User: The target is an N-6 DNA methylase from Enterococcus.
Target sequence: MSLEIENKTSGQFYTPYSISLLMAELTFHGQEKILQKQGWLGYYEPCCGSGSMIIAFAEVMKRNKYNYQKQLYVLCEDIDENCLLMTYIQLSLMGIDAICKVKNSLTLTEYSTWSTPVHHIYRKK
Starting nanobody, numbered sequentially: QVQLQESGGGLVQPGGSLRLSCAASGTPFWIGGAGWYRQAPGKERELVASIINGVRTKYAESVEGRFTISRDNVKNTLYLQMNSLKPEDTAMYYCRDMVMDSWGQGTQVTVSS

Structure prediction before any mutation:
């Protein structure tokens, strides 16, 4: 759904995803030197919703010639299991290394944890 | 591994100010997520302030307008500037790297006459 929404809103100048891309560009350029120095970035989303901010950040990394599949590590949380699992599916299809938790961020109570396939493939230390 | 060390706590009079620091060794954590939590005796730990992905800040209602979270990219240090302190702010304050799920040992803040 969210991927099709992005395509269907491409003719609108103020779509939610285009705002997500702008914010992701600003965030990325503030942090690029850190990425160059350590080779990776951590990204945290405590209320991931549709996952659009995470997806936009990965896209910005790709546009700047970085490999978000190996250089981006995501932790995302949402109390809503449906939103969390939709985010999980999208991140898994993009090959993003992520841990996704259904969690109450106020109490820190964790109900479930989902790891994307890439998390198990590339996270060997 | 990320190791976190808080400092800057102490005893202060109501209305006073303190600045807490959290130094991270090894890995910068400001692109991901970092935050300050506090726990008063007999109460559950609560989020005080967070800075997410370098740009998004969030504050507990009880501290909004009085506390400011920030970071220093050069020093790899997270700060909490606490102004207009009240007795209700008395707690152990912890910093957290939310990507690595790492906690510091805590620094005590006590606000009393």
């Amino acid at each position: 759904m969210s991927l099709e929404i992005e395509n269907k809103t491409s003719g609108q100048f103020y779509t939610p995803y285009s705002i997500s891309l702008l914010m992701a560009e600003l965030t990325f350029h503030g942090q690029e030197k850190i990425l160059q120095k350590q080779g990776w970035l951590g990204y945290y989303e405590p209320c991931c919703g549709s996952g659009s901010m995470i997806i936009a950040f990965a896209e910005v990394m790709k546009r700047n010639k970085y490999n978000y599949q190996k250089q981006l590590y995501v932790l995302c949380e949402d109390i809503d299991e449906n939103c969390l699992l939709m985010t999980y599916i999208q991140l898994s299809l993009m090959g993003i290394d992520a841990i996704c938790k259904v969690k109450n961020s106020l109490t820190l109570t964790e109900y479930s944890t989902w790891s994307t396939p890439v998390h198990h493939i590339y996270r060997k230390k | 591994q990320v190791q976190l060390q808080e400092s800057g706590g102490g005893l202060v009079q109501p209305g006073g100010s303190l600045r807490l620091s959290c130094a991270a060794s090894g890995t910068p954590f400001w692109i991901g997520g970092a935050g300050w939590y506090r726990q008063a005796p007999g109460k559950e730990r609560e989020l005080v302030a967070s800075i997410i992905n370098g740009v998004r800040t969030k504050y507990a209602e009880s501290v909004e307008g009085r506390f400011t979270i920030s970071r220093d990219n050069v020093k790899n240090t997270l700060y909490l500037q606490m102004n207009s302190l009240k007795p209700e702010d008395t707690a152990m304050y912890y910093c957290r790297d939310m990507v690595m799920d790492s906690w510091g040992q805590g620094t005590q803040v006590t606000v009393s006459s």

Model: All structures and binding changes here are computed, and none is confirmed by measurement.

User: Say whether p.Trp30Leu/p.Val55Ile in the binder raises binding.

Model: It doesn't; predicted binding is flat. In CDR1, Trp30 only grazes target Gln31, and leucine finds no lasting partner. In CDR2, Val55 brushes target Thr27, while the longer isoleucine rests against target Leu26, with no evident net benefit. The starting design remains the parent.

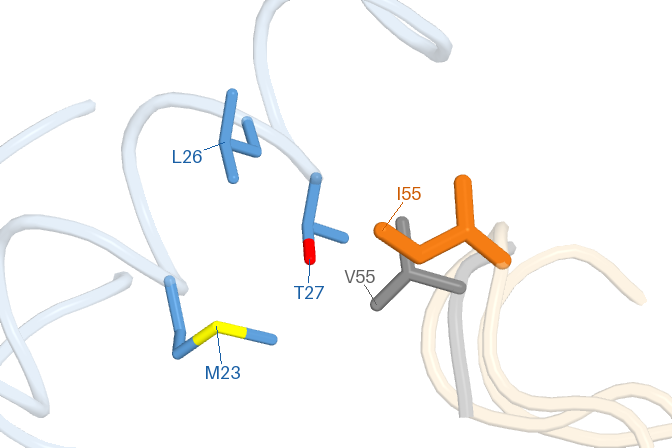
Binder p.Val55Ile beside target Met23, Leu26 and Thr27, with the old side chain gray, the new one orange and target residues blue. Only one of the repeated predictions is pictured each time, with dashes for its possible hydrogen bonds; some don't hold up in repeat predictions, and the text doesn't count them.

User: Were the binder to carry p.Val99Phe, how would it fare?

Model: Likely better than the parent. Val99 in CDR3 lies against target Gly42 and Tyr43. Phenylalanine keeps both and reaches Tyr73, Val74 and Leu75 on another target strand, probably burying more nonpolar surface. This variant becomes the parent.

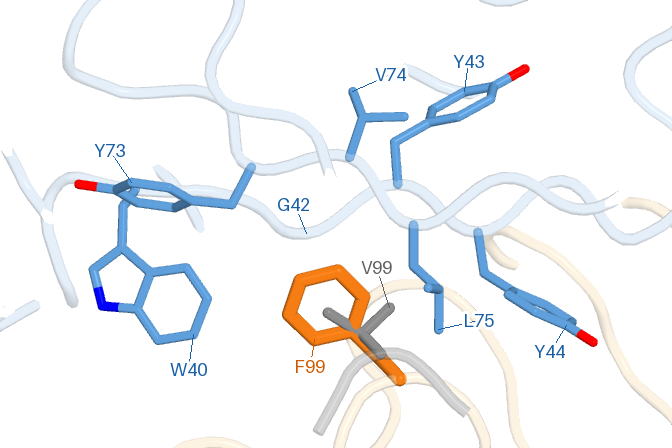
Binder p.Val99Phe with target Gly42, Tyr43, Tyr73, Val74 and Leu75.

User: What's the verdict on p.Ile31Asn/p.Lys58Trp?

Model: Favourable: predicted binding improves. Asn31 in CDR1 keeps isoleucine's contacts with target Leu41 and Gly42 and adds a hydrogen bond to that glycine's backbone. In CDR2, Trp58 meets target Leu106, where lysine had no stable partner. Either could be responsible, and both are carried forward.

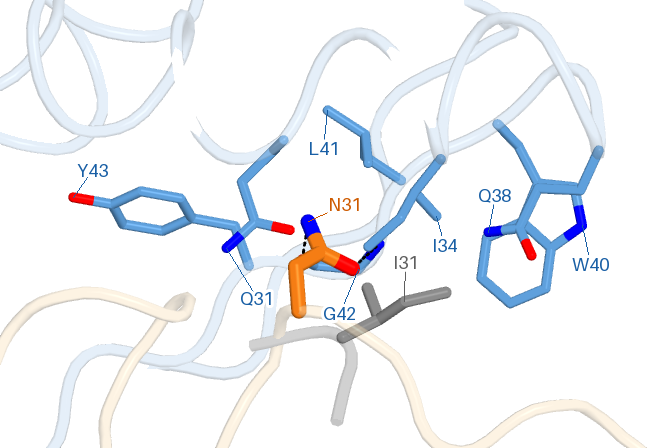
Binder p.Ile31Asn with target Leu41 and Gly42.

User: How's binding affected by p.Thr27Trp/p.Gly33Asn/p.Asn53Tyr?

Model: Very negatively, in the prediction, and the variant cannot be placed reliably on the target. In the parent, CDR2's Asn53 touches target Tyr43 and hydrogen-bonds to target Gln31 and the Tyr44 backbone. In CDR1, Gly33 skims that same Tyr44, and Thr27 makes no regular contact. Larger residues may crowd the site, but no single substitution can be blamed. The parent stays.

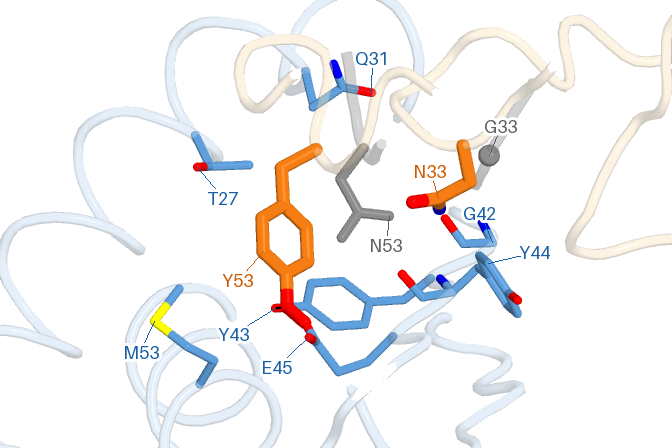
Binder p.Asn53Tyr and p.Gly33Asn with target Gln31, Tyr43 and Tyr44.

User: Say whether p.Ile52Met raises binding.

Model: It doesn't; it lowers predicted binding sharply. Ile52 in CDR2 sits against target Tyr44. Methionine keeps that contact and adds target Pro46, while binder Arg56 gains target Met23, so the contacts don't explain the loss. Isoleucine's stiffer, branched shape may matter, and it is retained.

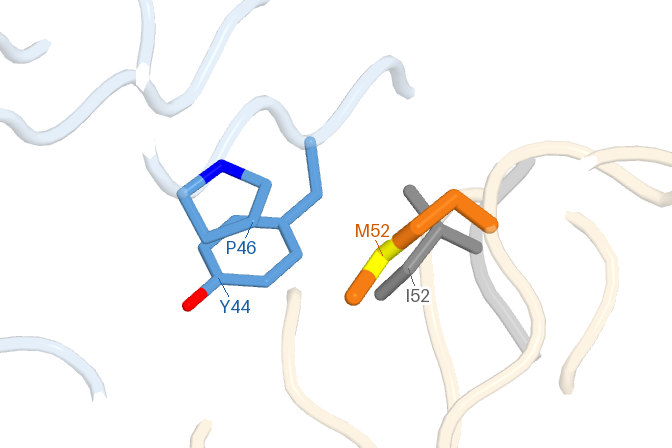
Binder p.Ile52Met with target Tyr44 and Pro46.

User: How would a binder carrying p.Thr57Ile/p.Arg96Trp fare?

Model: Likely better than the parent. Arg96 in CDR3 puts a positive charge near target Lys103; tryptophan removes that likely repulsion and lies against target Tyr44. Position 57 in CDR2 engages nothing with either residue. Binder Asn31 gains target Gln31 and Ile34, and binder Tyr37 bonds to the target's Ser105 backbone, though binder Phe99 loses target Tyr43 and Leu75. Trp96 is the plausible contributor, but it isn't isolated here. Both substitutions join the parent.

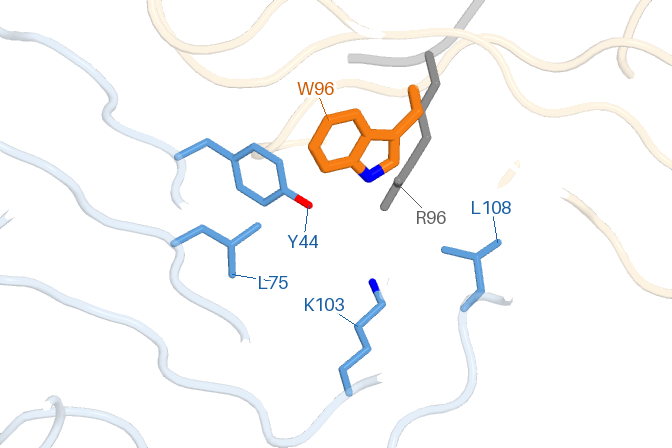
Binder p.Arg96Trp with target Tyr44, Leu75 and Lys103.

User: What's the verdict on p.Trp96Tyr?

Model: Unfavourable, with weaker predicted binding. Tyrosine fails to keep tryptophan's contact with target Tyr44, and the binder's framework residues Tyr37 and Leu47 lose contacts with target Ser105, Leu106 and Leu108. Binder Phe99 picks up target Val74 and Leu75, apparently without compensating. The larger indole ring seems to matter, so Trp96 stays.

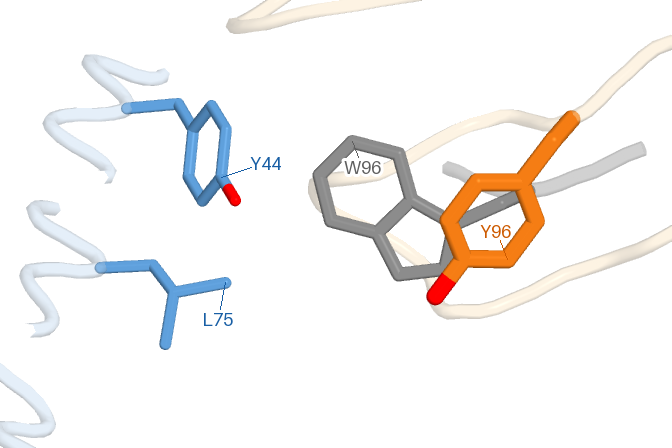
Binder p.Trp96Tyr with target Tyr44 and Leu75.

User: How's binding affected by p.Gly33Leu/p.Met98Trp?

Model: It is predicted to fall steeply, and no trustworthy binding arrangement emerges. Met98 in CDR3 normally nestles among target Gly42, Tyr43, Tyr44 and Leu75, where a rigid tryptophan may not fit. Leucine also adds bulk where Gly33 skims target Tyr44, so either could be at fault. Neither is kept.

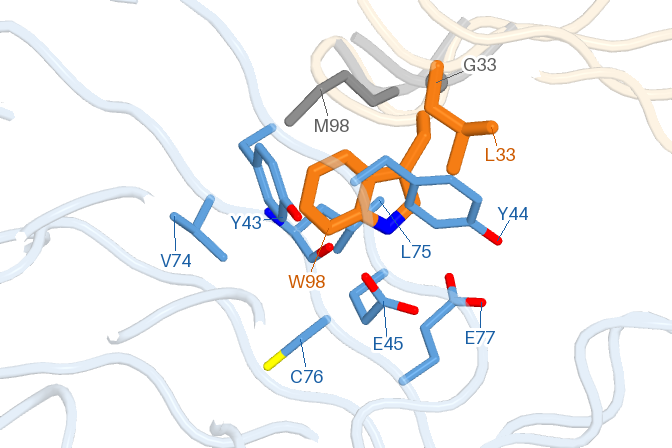
Binder p.Met98Trp and p.Gly33Leu, overlaid on the parent's pose, with target Tyr43, Tyr44, Val74 and Leu75.

User: Say whether p.Pro28Thr/p.Ala34Val/p.Trp58Asn raises binding.

Model: It does, in the prediction. In CDR1, Pro28 grazes target Gln38 and Trp40, threonine grazes only Gln38, and position 34 stays off the target. Asn58 gives up tryptophan's contact with target Leu106, and binder Asn31 loses its bond to target Gln31. The contacts don't account for the gain, though they suggest Trp58 is dispensable. This variant is the new parent.

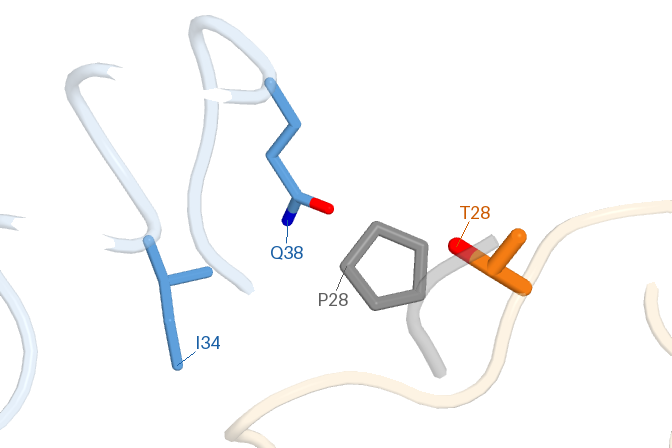
Binder p.Pro28Thr with target Ile34 and Gln38.

User: Were the binder to carry p.Phe29Gly, how would it fare?

Model: Likely far worse than the parent. Neither residue at this CDR1 position holds onto the target, yet binder Ile52 loses target Pro46 and binder Trp96 loses target Tyr44 and Leu75, even as binder Phe99 gains target Val74 and Leu75. Phe29 may brace the binder's loops, which flexible glycine would not. It stays.

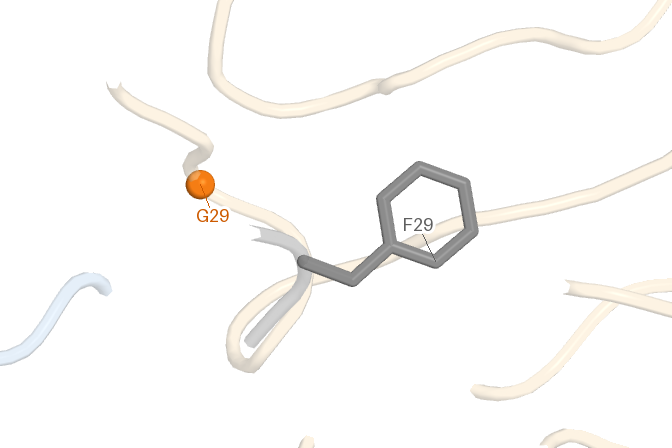
Binder p.Phe29Gly, with the parent overlaid on the variant's pose and no target residue near enough to draw.

User: What's the verdict on p.Gly33Ser/p.Val55Ile/p.Phe99Glu?

Model: Strongly unfavourable, with much weaker predicted binding. Phe99 lies against target Trp40, Gly42 and Tyr73, whereas glutamate merely brushes target residues 42 to 44. Ser33 presses closer to target Tyr44, and Ile55 adds target Leu26 to valine's Thr27 contact. The binder shifts, losing its Asn31 hydrogen bond and some Trp96 and Met98 contacts. Charge on an aromatic patch is a plausible cause, though Ser33 may contribute. The parent stands.

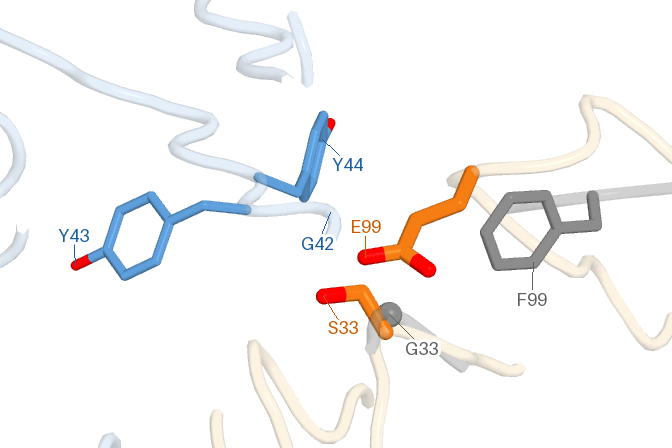
Binder p.Phe99Glu and p.Gly33Ser, with the parent overlaid on the variant's pose, beside target Gly42, Tyr43 and Tyr44.

User: How's binding affected by p.Trp30Gln/p.Ile52Asp/p.Val55Ala?

Model: Negatively, by prediction. Asp52 scarcely reaches target Tyr44 and Pro46, which isoleucine covers, and Ala55 loses target Thr27. Unlike Trp30, Gln30 engages target Gln31 and Ile34, while binder Asn53 adds hydrogen bonds and binder Arg45 meets target Leu108. The lost nonpolar contacts seem to outweigh these gains, and the parent is unchanged.

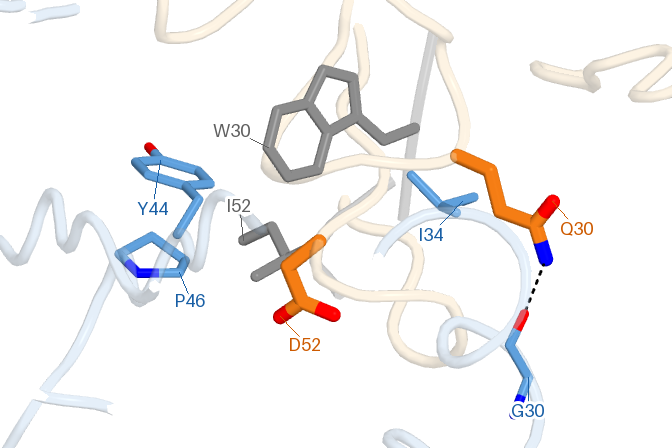
Binder p.Trp30Gln and p.Ile52Asp, with the parent overlaid on the variant's pose, beside target Ile34, Tyr44 and Pro46.

User: Say whether p.Gly54Asn/p.Phe99Asp raises binding.

Model: It doesn't; predicted binding drops greatly. In CDR2, Asn54 hydrogen-bonds to target Gln31, which glycine only grazes. But Asp99 keeps none of phenylalanine's contacts, and binder Trp96 and Met98 lose target Leu75 and Val74, respectively. As with glutamate, an acid at 99 looks poorly suited, though it isn't tested alone. Neither substitution is adopted.

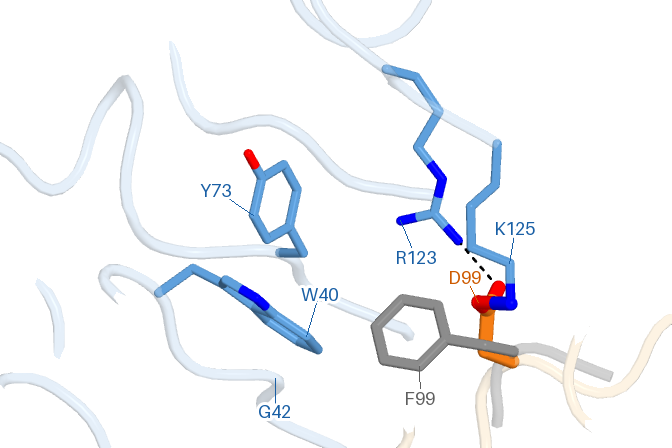
Binder p.Phe99Asp with target Trp40, Gly42 and Tyr73.

User: How would the binder fare with p.Gly32Leu/p.Trp96Val?

Model: Likely much worse than the parent. Valine loses tryptophan's hold on target Tyr44 and Leu75. In CDR1, Gly32 skims target residues 42 to 44, while leucine presses on Gly42 and may act as a wedge: binder Asn31 loses its hydrogen bond there, and binder Met98 loses target Gly42 and Tyr43. Either substitution could contribute, and the parent stays.

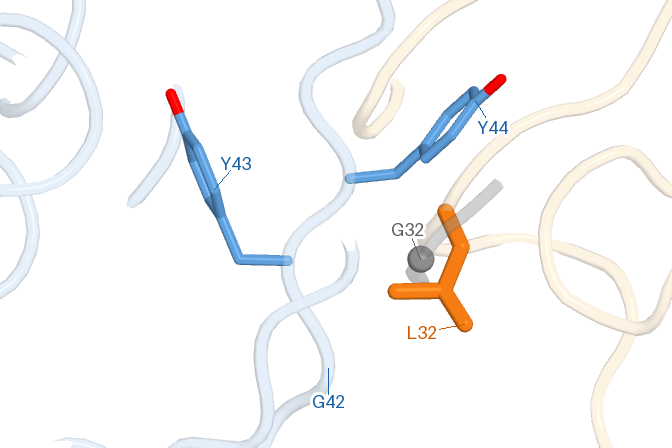
Binder p.Gly32Leu with target Gly42, Tyr43 and Tyr44.

User: What's the verdict on p.Gly32Ala/p.Gly54Ala/p.Trp96Asn?

Model: Unfavourable, with lower predicted affinity. Ala32 meets target Gly42 and Tyr43, and Ala54 meets target Gln31, more firmly than the glycines do, but Asn96 loses tryptophan's contacts. The binder moves, with its Phe29 and Phe99 gaining contacts and its Ile52 and Met98 losing some. Losing Trp96 could explain the decline, leaving the alanines' effects uncertain. None is kept.

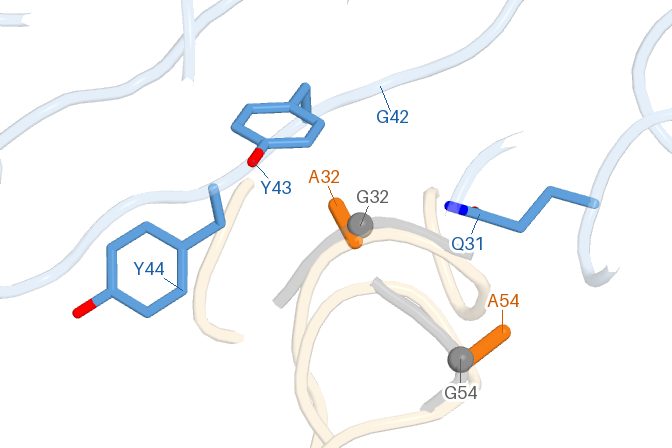
Binder p.Gly32Ala and p.Gly54Ala with target Gln31, Gly42 and Tyr43.

User: How's binding affected by p.Asn31Ser?

Model: It isn't, really, in the prediction. Serine loses target Ile34 but keeps target Leu41 and the hydrogen bond to the Gly42 backbone, suggesting that either small polar residue serves. Asn31 stays.

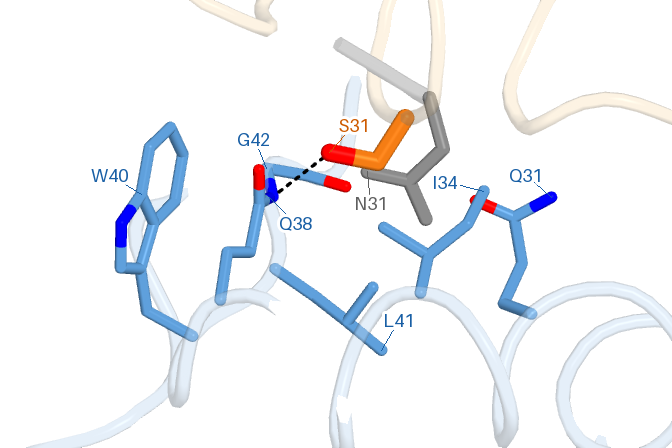
Binder p.Asn31Ser with target Ile34, Leu41 and Gly42.

User: Which design comes out best?

Model: The ninth variant, predicted to bind far better than the start, with a confidently modelled interface. It carries p.Pro28Thr/p.Ile31Asn/p.Ala34Val/p.Thr57Ile/p.Lys58Asn/p.Arg96Trp/p.Val99Phe.
Final sequence: QVQLQESGGGLVQPGGSLRLSCAASGTTFWNGGVGWYRQAPGKERELVASIINGVRINYAESVEGRFTISRDNVKNTLYLQMNSLKPEDTAMYYCWDMFMDSWGQGTQVTVSS

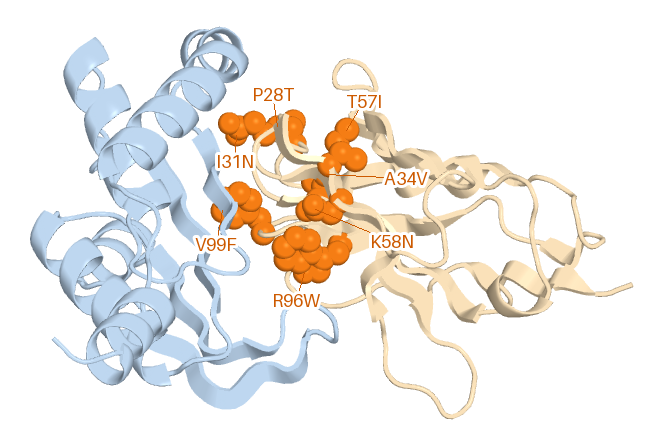
The whole final complex, target pale blue and binder pale orange, with side chains that differ from the start as orange spheres.

User: What does this target want from a binder?

Model: The predictions favour large nonpolar side chains over the target strands bearing Gly42 to Tyr44 and Tyr73 to Leu75: binder Trp96, Met98 and Phe99, with Ile52 against target Tyr44 and Pro46. They favour hydrogen bonds to the target's backbone, from binder Asn31 or Ser31 to Gly42 and from binder Asn53 to Tyr44. Binder Arg56 forms a salt bridge with target Glu45, and the framework's Tyr37, Leu47 and Trp103 meet target Ser105, Leu106 and Leu108, though none of these four is varied.

In the binder, the predictions argue against methionine at 52, smaller residues at 96 and glycine at 29, despite that position's lack of target contact. Acids at 52 or 99, tyrosine at 53, tryptophan at 98 and replacements for Gly32, Gly33 or Gly54 also look risky, though each appears only in combination.